Engineer: The target is a Rap1a immunity protein domain-containing protein from Enterobacterales, and the binder is a 90-residue minibinder.

Target: MKKVMLLNGLIGMLLLFPLYSQAVTLSGYLEVKRLLALDHPSNKQLESVTQAYLNGIANGFNFYAVAVKIENQNNDNFRPLYCPPPKVEQNGDFMVKHIDAYLDKNPEVKKKQKETPLELIYILALQDAYPCHADGSL

Starting design: GKKKRFTYEELILLSRIGYANDALAYAETEEEKKKFKKILEEALEKLKKSKNPRVKRILKKIKKEVLEKLRKLEKKSNDKFFRELIKEIQ

Predicted starting complex, target first:
């Protein structure tokens, strides 16, 4: 039982390790989504690991949201990169939704998917969905 | 001082800290642990060099959250790797 669970875990990590041992690219994201669309026995582990990685990325951006709130209180000249709505949880599911919506609107970005960090696509998706006012206000 | 915006690079580095820290929970081999440790430490190091005071303030909060997650992993696994990583980041 432990050897079988270790082997299954190893197989799952082998499928994901090239995608998640480096910075995640748009191509890695799209490949994981393609694999998850297949009805395969390992998809539960793939989905769980993918969810954890995407939530981790989203949590990194939540640190930026805290900085935006603090700097708006203390600095009239602060210029955030995007202005999200208050009280919306920006978790991994939120990130996937906005990335996918952005890709649907802007399919040409896929031409450079192997060189493009997933985080950059998310920044662009957030700027498209939640532009700041010209003066940087929400 | 002159006002500075967060750069795209700074946001990417913040996200990599989250990604690498969460990925350590799923690392099963020493090679995987070392690779995610490298991503985490490189992102923290690059953010330390930022001249943006907003990044420096956020970095203190980020390190606290990272250490909390690593301490949970260490308690669950009793793995010396996480004890050593916690010492290096503190």
């Amino acid at each position: 039982m432990k050897k079988v669970m270790l082997l299954n875990g190893l197989i799952g990590m082998l499928l994901l390790f090239p995608l998640y041992s480096q910075a995640v690219t748009l191509s890695g994201y799209l490949e994981v989504k393609r694999l998850l669309a297949l009805d395969h026995p390992s998809n539960k582990q793939l989905e769980s690991v993918t969810q954890a990685y995407l939530n981790g990325i989203a949590n990194g951006f939540n640190f930026y949201a805290v900085a935006v709130k603090i700097e708006n209180q203390n600095n009239d000249n602060f210029r955030p990169l995007y202005c999200p709505p208050p009280k919306v949880e920006q978790n991994g599911d939120f990130m996937v939704k906005h990335i996918d919506a952005y890709l649907d609107k802007n399919p040409e970005v896929k031409k450079k998917q192997k060189e493009t960090p997933l985080e950059l696509i998310y920044i662009l998706a957030l700027q498209d969905a939640y532009p700041c006012h010209a003066d940087g206000s929400l | 001082g002159k006002k500075k915006r967060f750069t795209y690079e700074e946001l990417i580095l913040l996200s990599r800290i989250g990604y690498a820290n969460d990925a350590l929970a799923y690392a099963e081999t020493e090679e995987e642990k070392k690779k995610f440790k490298k991503i985490l430490e490189e992102a923290l190091e690059k953010l330390k060099k930022s001249k943006n005071p907003r990044v420096k303030r956020i970095l203190k909060k980020i390190k606290k959250e990272v250490l909390e997650k690593l301490r949970k992993l260490e308690k669950k696994s009793n793995d010396k790797f996480f004890r050593e990583l916690i010492k290096e980041i503190q």

How does it sit?

Analyst: It has no reliable placement on the target, so its contacts are unknown. Every structure here is modelled, and every binding effect is a prediction, not a measurement.

Engineer: With that as the baseline, is a trial of p.Tyr26Trp in binder helix 1, plus p.Glu32Phe, p.Phe36Val and p.Ile39His in helix 2, bad news for binding?

Analyst: Yes, the prediction is bad news. Neither design docks convincingly, so contacts cannot explain it. The baseline changes only when a trial improves on it.

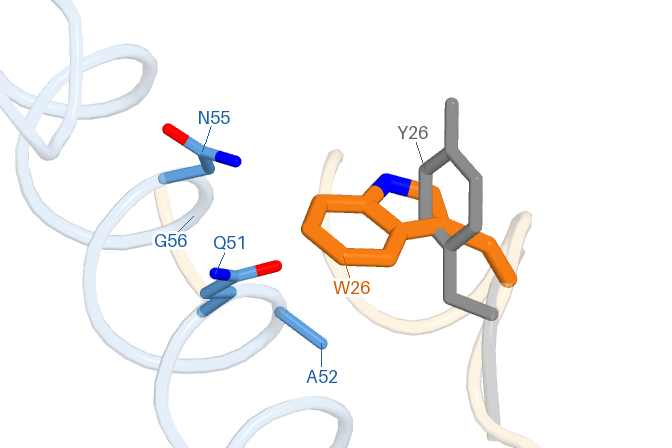
Binder p.Tyr26Trp near target Gln51 and Asn55, with the old binder overlaid on the new pose, the old side chain gray, the new orange and target residues blue. Only one of the repeated predictions is pictured each time, with dashes for its possible hydrogen bonds; the text follows the consensus of the predictions, so the two can differ.

Engineer: Would p.Lys3Ser in the opening loop, with p.Tyr8Lys in helix 1, improve our hit?

Analyst: No, it is a predicted setback, and the placement stays uncertain.

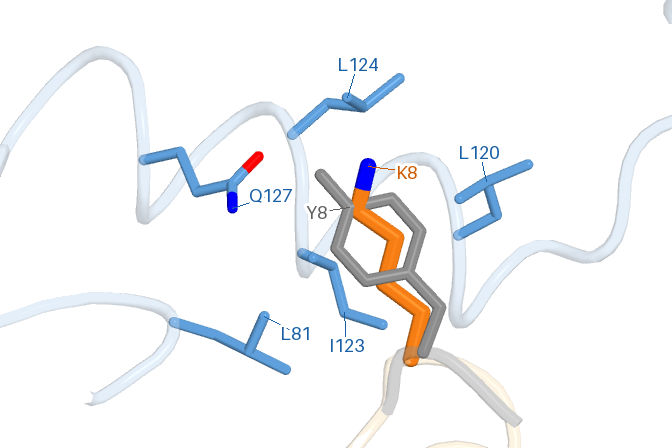
Binder p.Tyr8Lys beside target Leu81, Leu120 and Ile123.

Engineer: Evaluate p.Leu11Phe and p.Tyr19Gln, both in helix 1.

Analyst: Computed affinity decreases. One site gains an aromatic ring and the other loses one, but their effects cannot be separated.

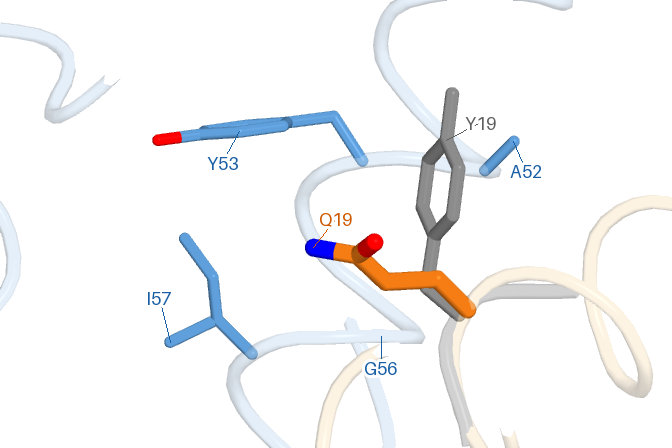
Binder p.Tyr19Gln, overlaid near target Tyr53 and Ile57.

Engineer: Rate the loop mutation p.Lys3Tyr, with p.Ile12His in helix 1, as positive, negative or null.

Analyst: Negative for predicted affinity, with no dependable interface to suggest why.

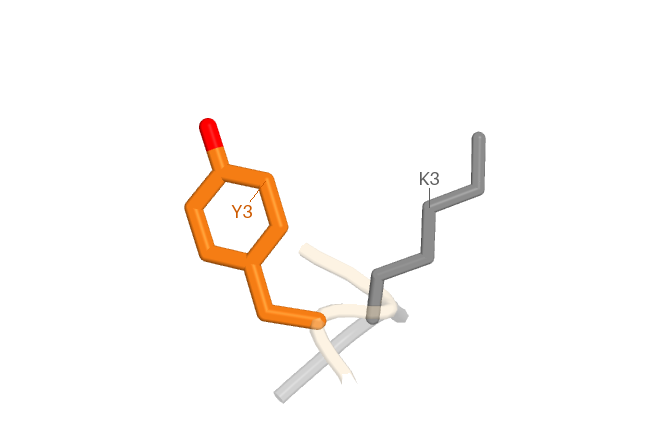
An overlay of binder p.Lys3Tyr, with no target residue close enough to draw.

Engineer: My colleague thinks the variant with p.Glu32Met and p.Lys35Val binds more poorly than the baseline. Is that true?

Analyst: Yes, the prediction agrees. Exchanging two charges on helix 2 for hydrophobic side chains leaves the docking unresolved.

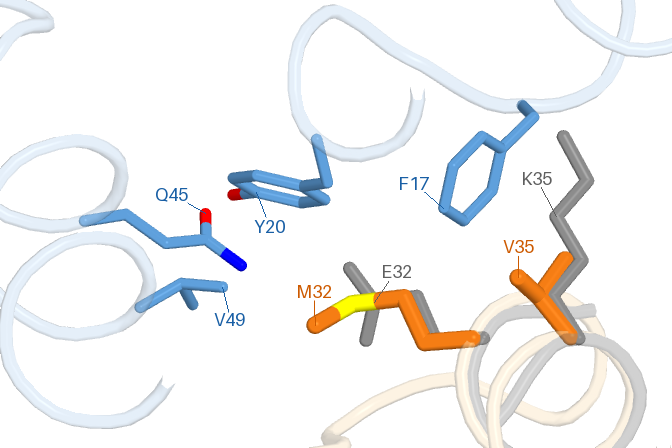
Binder p.Glu32Met and p.Lys35Val, overlaid near target Phe17, Tyr20 and Gln45.

Engineer: Would p.Ser15Tyr and p.Tyr26Asp in helix 1 hurt the binder's grip?

Analyst: Yes, they are expected to weaken it. They add bulk and a negative charge, respectively, without settling the pose.

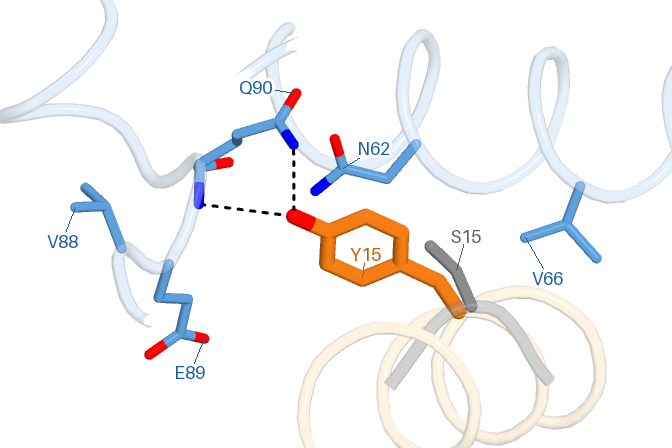
Binder p.Ser15Tyr, overlaid near target Asn62 and Val66.

Engineer: Is p.Ser15Asn in helix 1, with p.Arg57Asn in helix 3, bad news?

Analyst: Yes, for modelled binding it is. What the two new amides would touch is unclear.

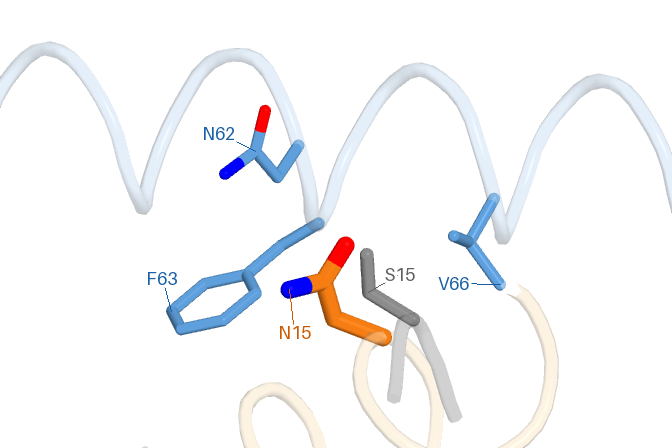
Binder p.Ser15Asn, overlaid near target Asn62, Phe63 and Val66.

Engineer: Would switching to p.Arg5Ala and p.Leu14Arg be an improvement?

Analyst: No, a computed setback. The pair moves a positive charge from the loop to helix 1, and still no clear pose emerges.

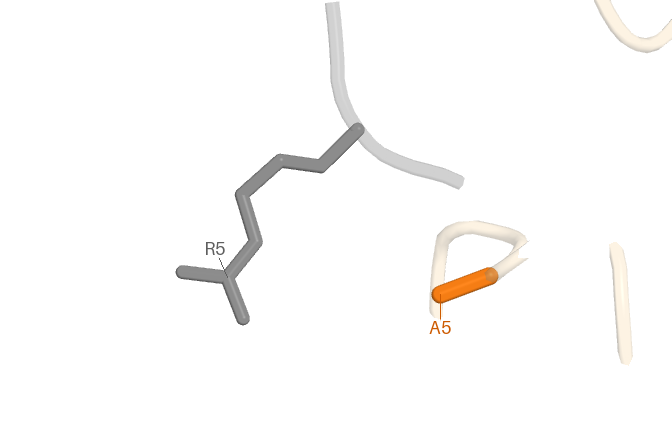
An overlay of binder p.Arg5Ala, with no target residue within drawing range.

Engineer: Evaluate p.Gly18Ala and p.Tyr19Phe, neighbours in helix 1.

Analyst: Predicted affinity falls. The pair only adds a methyl group and removes a hydroxyl, and without a trustworthy pose the cause stays open.

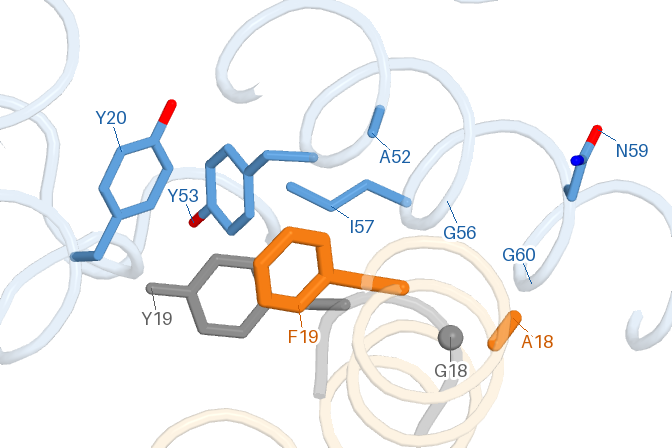
Binder p.Tyr19Phe and p.Gly18Ala near target Tyr53, Gly56, Ile57 and Gly60.

Engineer: How do you rate the loop mutation p.Arg5Ala when paired with p.Ala23Gln in helix 1?

Analyst: Negative in the prediction, again without a settled placement. Binder Arg5 may be useful, since both pairs that remove it do worse, but neither isolates it.

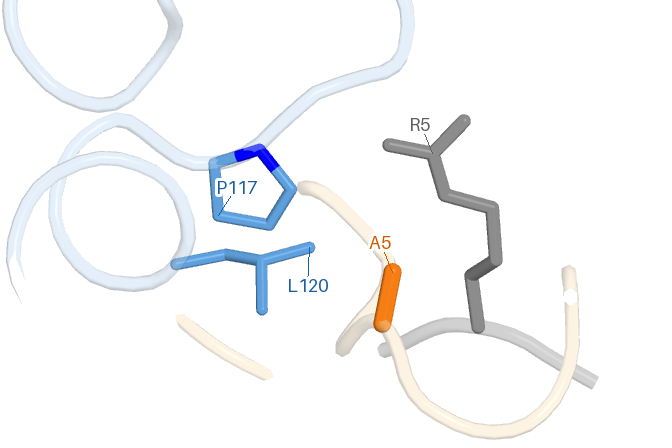
Binder p.Arg5Ala, overlaid near target Pro117 and Leu120.

Engineer: My colleague suspects that p.Tyr8Leu with p.Ala23Tyr gives poorer binding than the baseline. Do you agree?

Analyst: Yes, modelled binding is poorer. In effect a tyrosine moves along helix 1, but there are no dependable contacts to interpret.

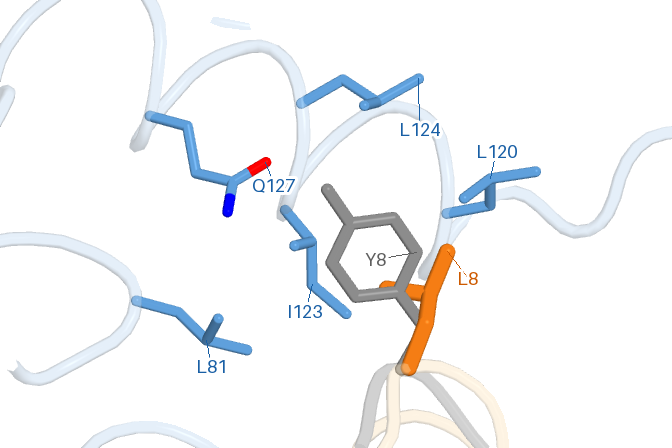
Binder p.Tyr8Leu beside target Leu81, Leu120 and Ile123.

Engineer: Would p.Lys4Gly in the opening loop, with p.Lys35Glu in helix 2, hurt the grip?

Analyst: No, they are predicted to improve it, and both enter the baseline. The binder now has a defined pose, although its Gly4 makes no consistent contact and its Glu35 only grazes target Gln22. Those contacts explain little. The lower positive charge on a lysine-rich binder might help, as might a more flexible loop, but neither mutation can be credited alone.

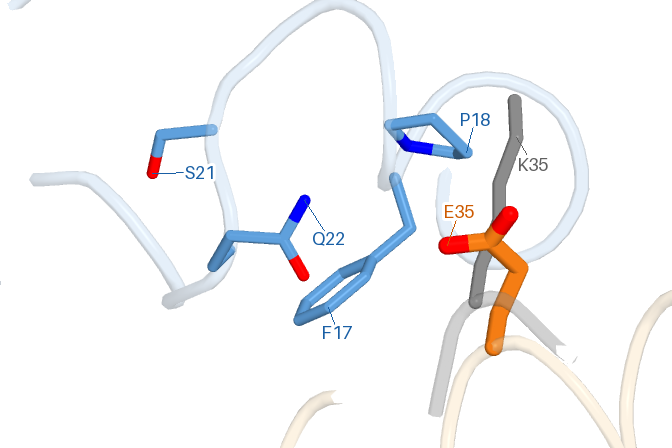
Binder p.Lys35Glu near target Phe17, Ser21 and Gln22.

Engineer: In this pose, binder Tyr8 in helix 1 rests against target Leu81, Leu120, Ile123 and Gln127, and hydrogen-bonds to that glutamine. Binder Lys38 in helix 2 has no regular partner on the target. Are p.Tyr8Ile and p.Lys38Glu bad news?

Analyst: Yes, very bad news for predicted binding, and the pose becomes uncertain again. Isoleucine is hydrophobic but lacks the reach and hydroxyl of tyrosine, so this baseline may depend on that ring as an anchor. The charge reversal could also contribute.

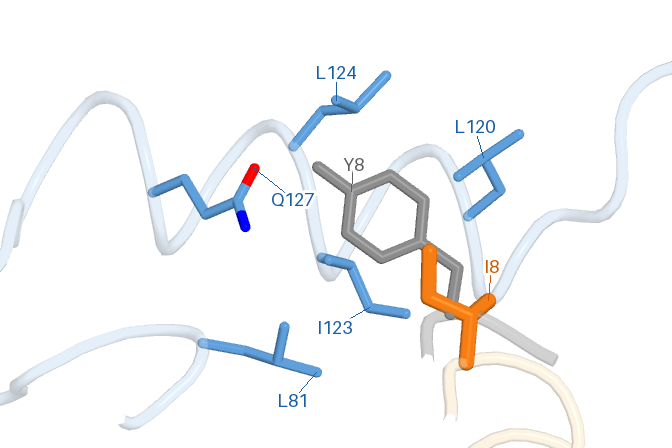
Binder p.Tyr8Ile beside target Leu81, Leu120, Ile123 and Gln127.

Engineer: Binder Leu11 in helix 1 lies against target Phe61, Tyr64 and Ile123, while binder Ile58 in helix 3 meets target Val66 and Ala67. Would swapping the baseline for the variant with p.Leu11Arg and p.Ile58Glu improve our hit?

Analyst: No, it is a large computed setback, with no reliable docking left. Both mutations put a charge where a hydrophobic side chain met a largely nonpolar surface. Stripping water from charged groups is costly, which probably accounts for the loss, though the share of each is unknown.

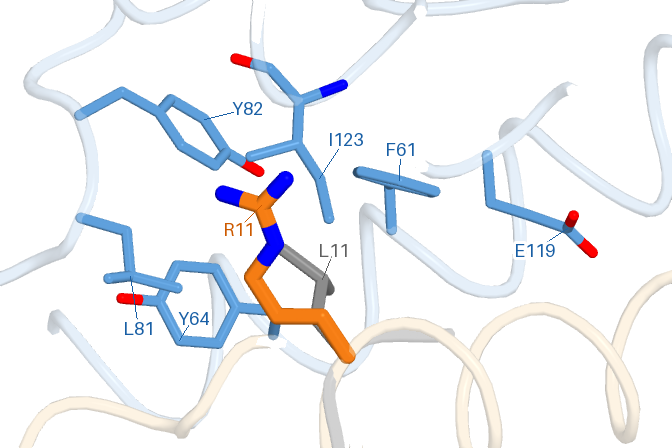
Binder p.Leu11Arg, with the variant overlaid on the earlier pose, near target Phe61, Tyr64 and Ile123.

Engineer: Binder Phe6 in the opening loop contacts target Tyr64, Ala67 and Phe78, and binder Ile39 in helix 2 contacts target Phe17. Evaluate p.Phe6Trp with p.Ile39Ser.

Analyst: Predicted affinity increases, and this becomes the baseline. Binder Trp6 keeps the same three partners and also reaches target Leu81, while binder Ser39 just brushes target Ser21 and Gln22. Elsewhere, binder Ile12 and Leu14 pick up target Ile123 and Gly60, respectively. The larger ring and closer seating of helix 1 may explain the gain, but it belongs to the pair.

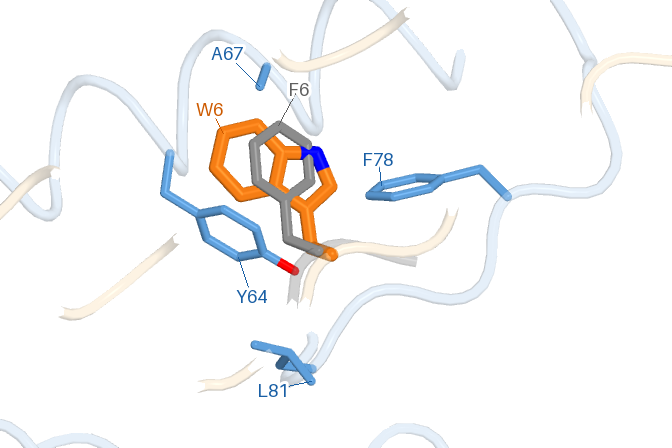
Binder p.Phe6Trp among target Tyr64, Ala67, Phe78 and Leu81.

Engineer: Binder Tyr19 in helix 1 hydrogen-bonds to the backbone of target Tyr20 and presses against target Tyr20, Val24, Tyr53 and Ile57. Binder Ile58 in helix 3 now touches target Val66. Rate p.Tyr19Gly with p.Ile58Phe.

Analyst: Strongly positive in the prediction, so both are carried forward. Binder Gly19 only skims target Ala52, Tyr53, Gly56 and Ile57, and binder Phe58 settles against target Phe63 and Ala67. Binder Arg5 gains a hydrogen bond to the backbone of target Arg79, while binder Tyr26 meets target Ser48 and bonds through its own backbone to target Gln45.

Some contacts go: binder Trp6 leaves target Leu81, binder Tyr8 stops packing against target Gln127, and binder Asp22 loses a hydrogen bond to the backbone of target Gly56. Plausibly, removing the bulky tyrosine lets helix 1 sit better along the target helix, while the new ring supports helix 3. A residue with many contacts is not necessarily the best fit.

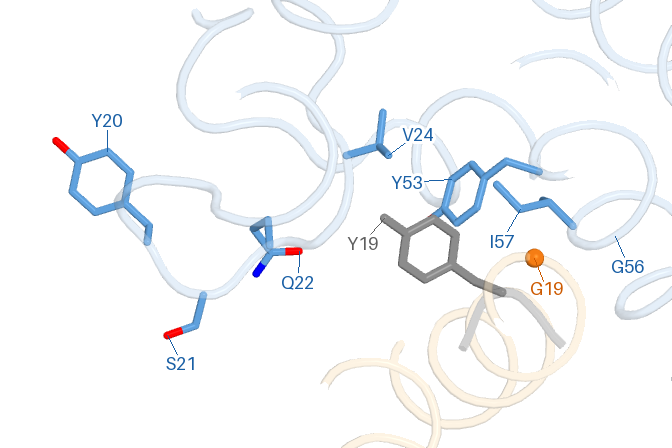
Binder p.Tyr19Gly near target Tyr20, Val24, Tyr53, Gly56 and Ile57.

Engineer: Binder Gly19 has only those light contacts, and binder Glu35 in helix 2 now leans on target Phe17. My colleague thinks p.Gly19Tyr with p.Glu35Lys would bind more poorly. Is that so?

Analyst: Yes, computed binding is far poorer, and the baseline stays. Binder Tyr19 meets target Tyr53, and binder Lys35 still touches target Phe17. However, binder Tyr26 loses target Gln45 and Ser48, and binder Glu28 also loses target Gln45. That fits the idea that a ring at position 19 props the far end of helix 1 away from the target, although the restored positive charge may matter too.

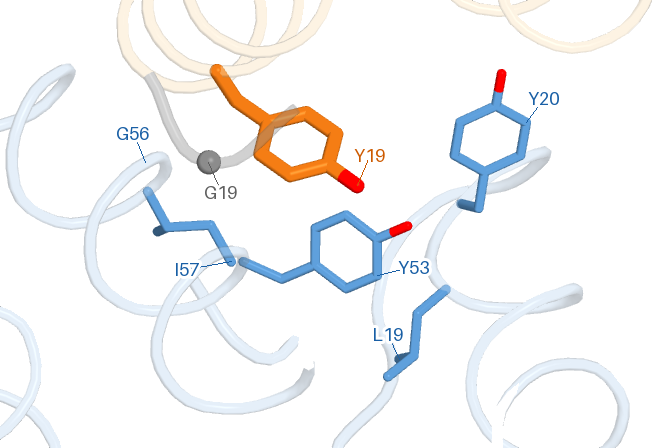
Binder p.Gly19Tyr near target Tyr20, Tyr53, Gly56 and Ile57.

Engineer: In the baseline, binder Trp6 touches target Tyr64 and Phe78. Binder Tyr8 lies on target Leu81, Leu120 and Ile123 and hydrogen-bonds to target Gln127. Binder Lys38 and Ser39 in helix 2 make no lasting contact. Would p.Trp6Phe, p.Tyr8Ile, p.Lys38Glu and p.Ser39Ile together hurt the grip?

Analyst: No, they are expected to improve it, and all four join the baseline. Binder Phe6 sits against target Tyr64 and Val68, binder Ile8 touches target Ile123, and binder Glu38 remains without a steady partner. Binder Ile39 now nestles against target Val24 and Tyr53.

Binder Arg16 gains a hydrogen bond to the backbone of target Val24, and the backbone of binder Gly4 gains one to target Asn72. Binder Arg5 trades packing against target Arg79 for Leu81, while binder Leu11 loses target Leu81 and Ile123.

Two of these mutations did much worse as a pair earlier, and the other two undo an earlier gain. The likely difference is context: with Gly19 and Phe58 in the binder, Ile39 can reach a hydrophobic patch, and the interface may rely less on large rings at positions 6 and 8.

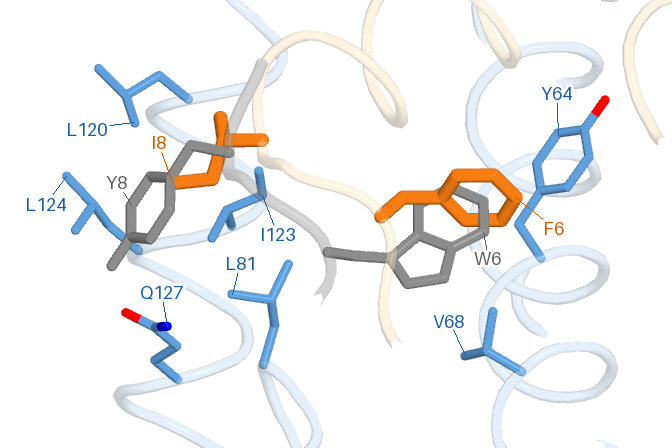
Binder p.Tyr8Ile and p.Trp6Phe near target Tyr64, Val68, Leu81 and Ile123.

Engineer: Binder Asp22 in helix 1 grazes target Ala52 and Gly56. Binder Glu35 in helix 2 rests against target Tyr20 and Ser21 and hydrogen-bonds to the backbone of that serine. Are p.Asp22His and p.Glu35Ala bad news?

Analyst: No, neither good nor bad. Predicted binding is about the same, so the baseline is kept. Binder His22 lies against target Ala52, while binder Ala35 has no consistent contact. A gain may offset a loss, or neither contact may count for much.

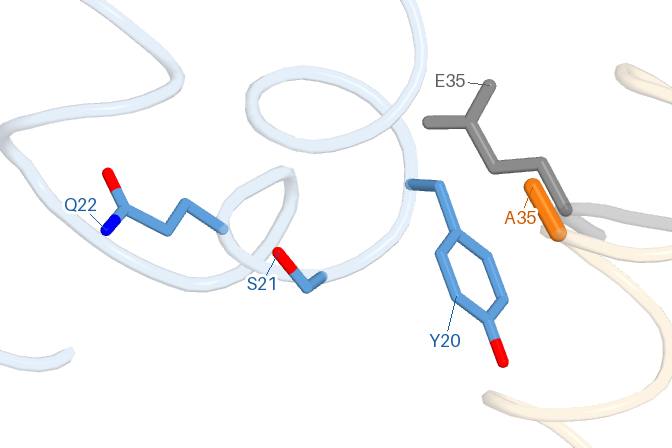
Binder p.Glu35Ala near target Tyr20, Ser21 and Gln22.

Engineer: Which design comes out best overall?

Analyst: The current baseline, which differs from the start by p.Lys4Gly, p.Tyr8Ile, p.Tyr19Gly, p.Lys35Glu, p.Lys38Glu and p.Ile58Phe. Its predicted binding is far better than that of the starting design, and its interface is modelled with confidence.

Final design: GKKGRFTIEELILLSRIGGANDALAYAETEEEKKEFKEILEEALEKLKKSKNPRVKRFLKKIKKEVLEKLRKLEKKSNDKFFRELIKEIQ

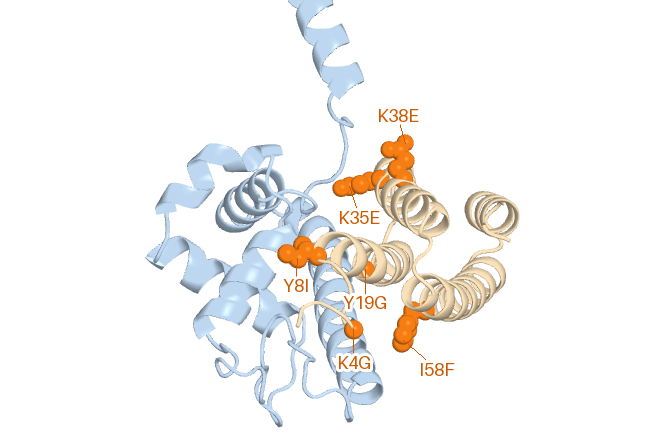
The whole final complex, with the target pale blue, the binder pale orange and the side chains that differ from the start as orange spheres.

Engineer: What does this target want from a binder?

Analyst: The predictions favor hydrophobic side chains along the target's helices. Binder Phe6, Leu11, Leu14 and Phe58 gather around target Tyr64, and binder Ile8 covers target Ile123. At a second patch, binder Ala23, Phe36 and Ile39 meet target Tyr53, while binder Tyr26 lies across target Ser48, Val49 and Ala52. Between these patches, small residues appear to suit helix 1, with binder Ser15 against target Ile57 and Phe61, and glycine at binder position 19.

Polar contacts complete the modelled interface. Binder Arg16 forms a salt bridge with target Glu119, and binder Arg54 and Arg57 do so with target Glu71. Binder Arg5 hydrogen-bonds to the backbone of target Arg79, and binder Glu32 to target Gln45. Glutamate fits at binder position 35, though its contacts look dispensable when His22 is present.

The predictions argue against charges at binder positions 11 and 58, bulk at 15 and 19, and a return to lysine at 35. Each of those lessons comes from combined mutations, so it is an inference, and the results at positions 6, 8 and 39 suggest that a preference can reverse when the rest of the interface changes.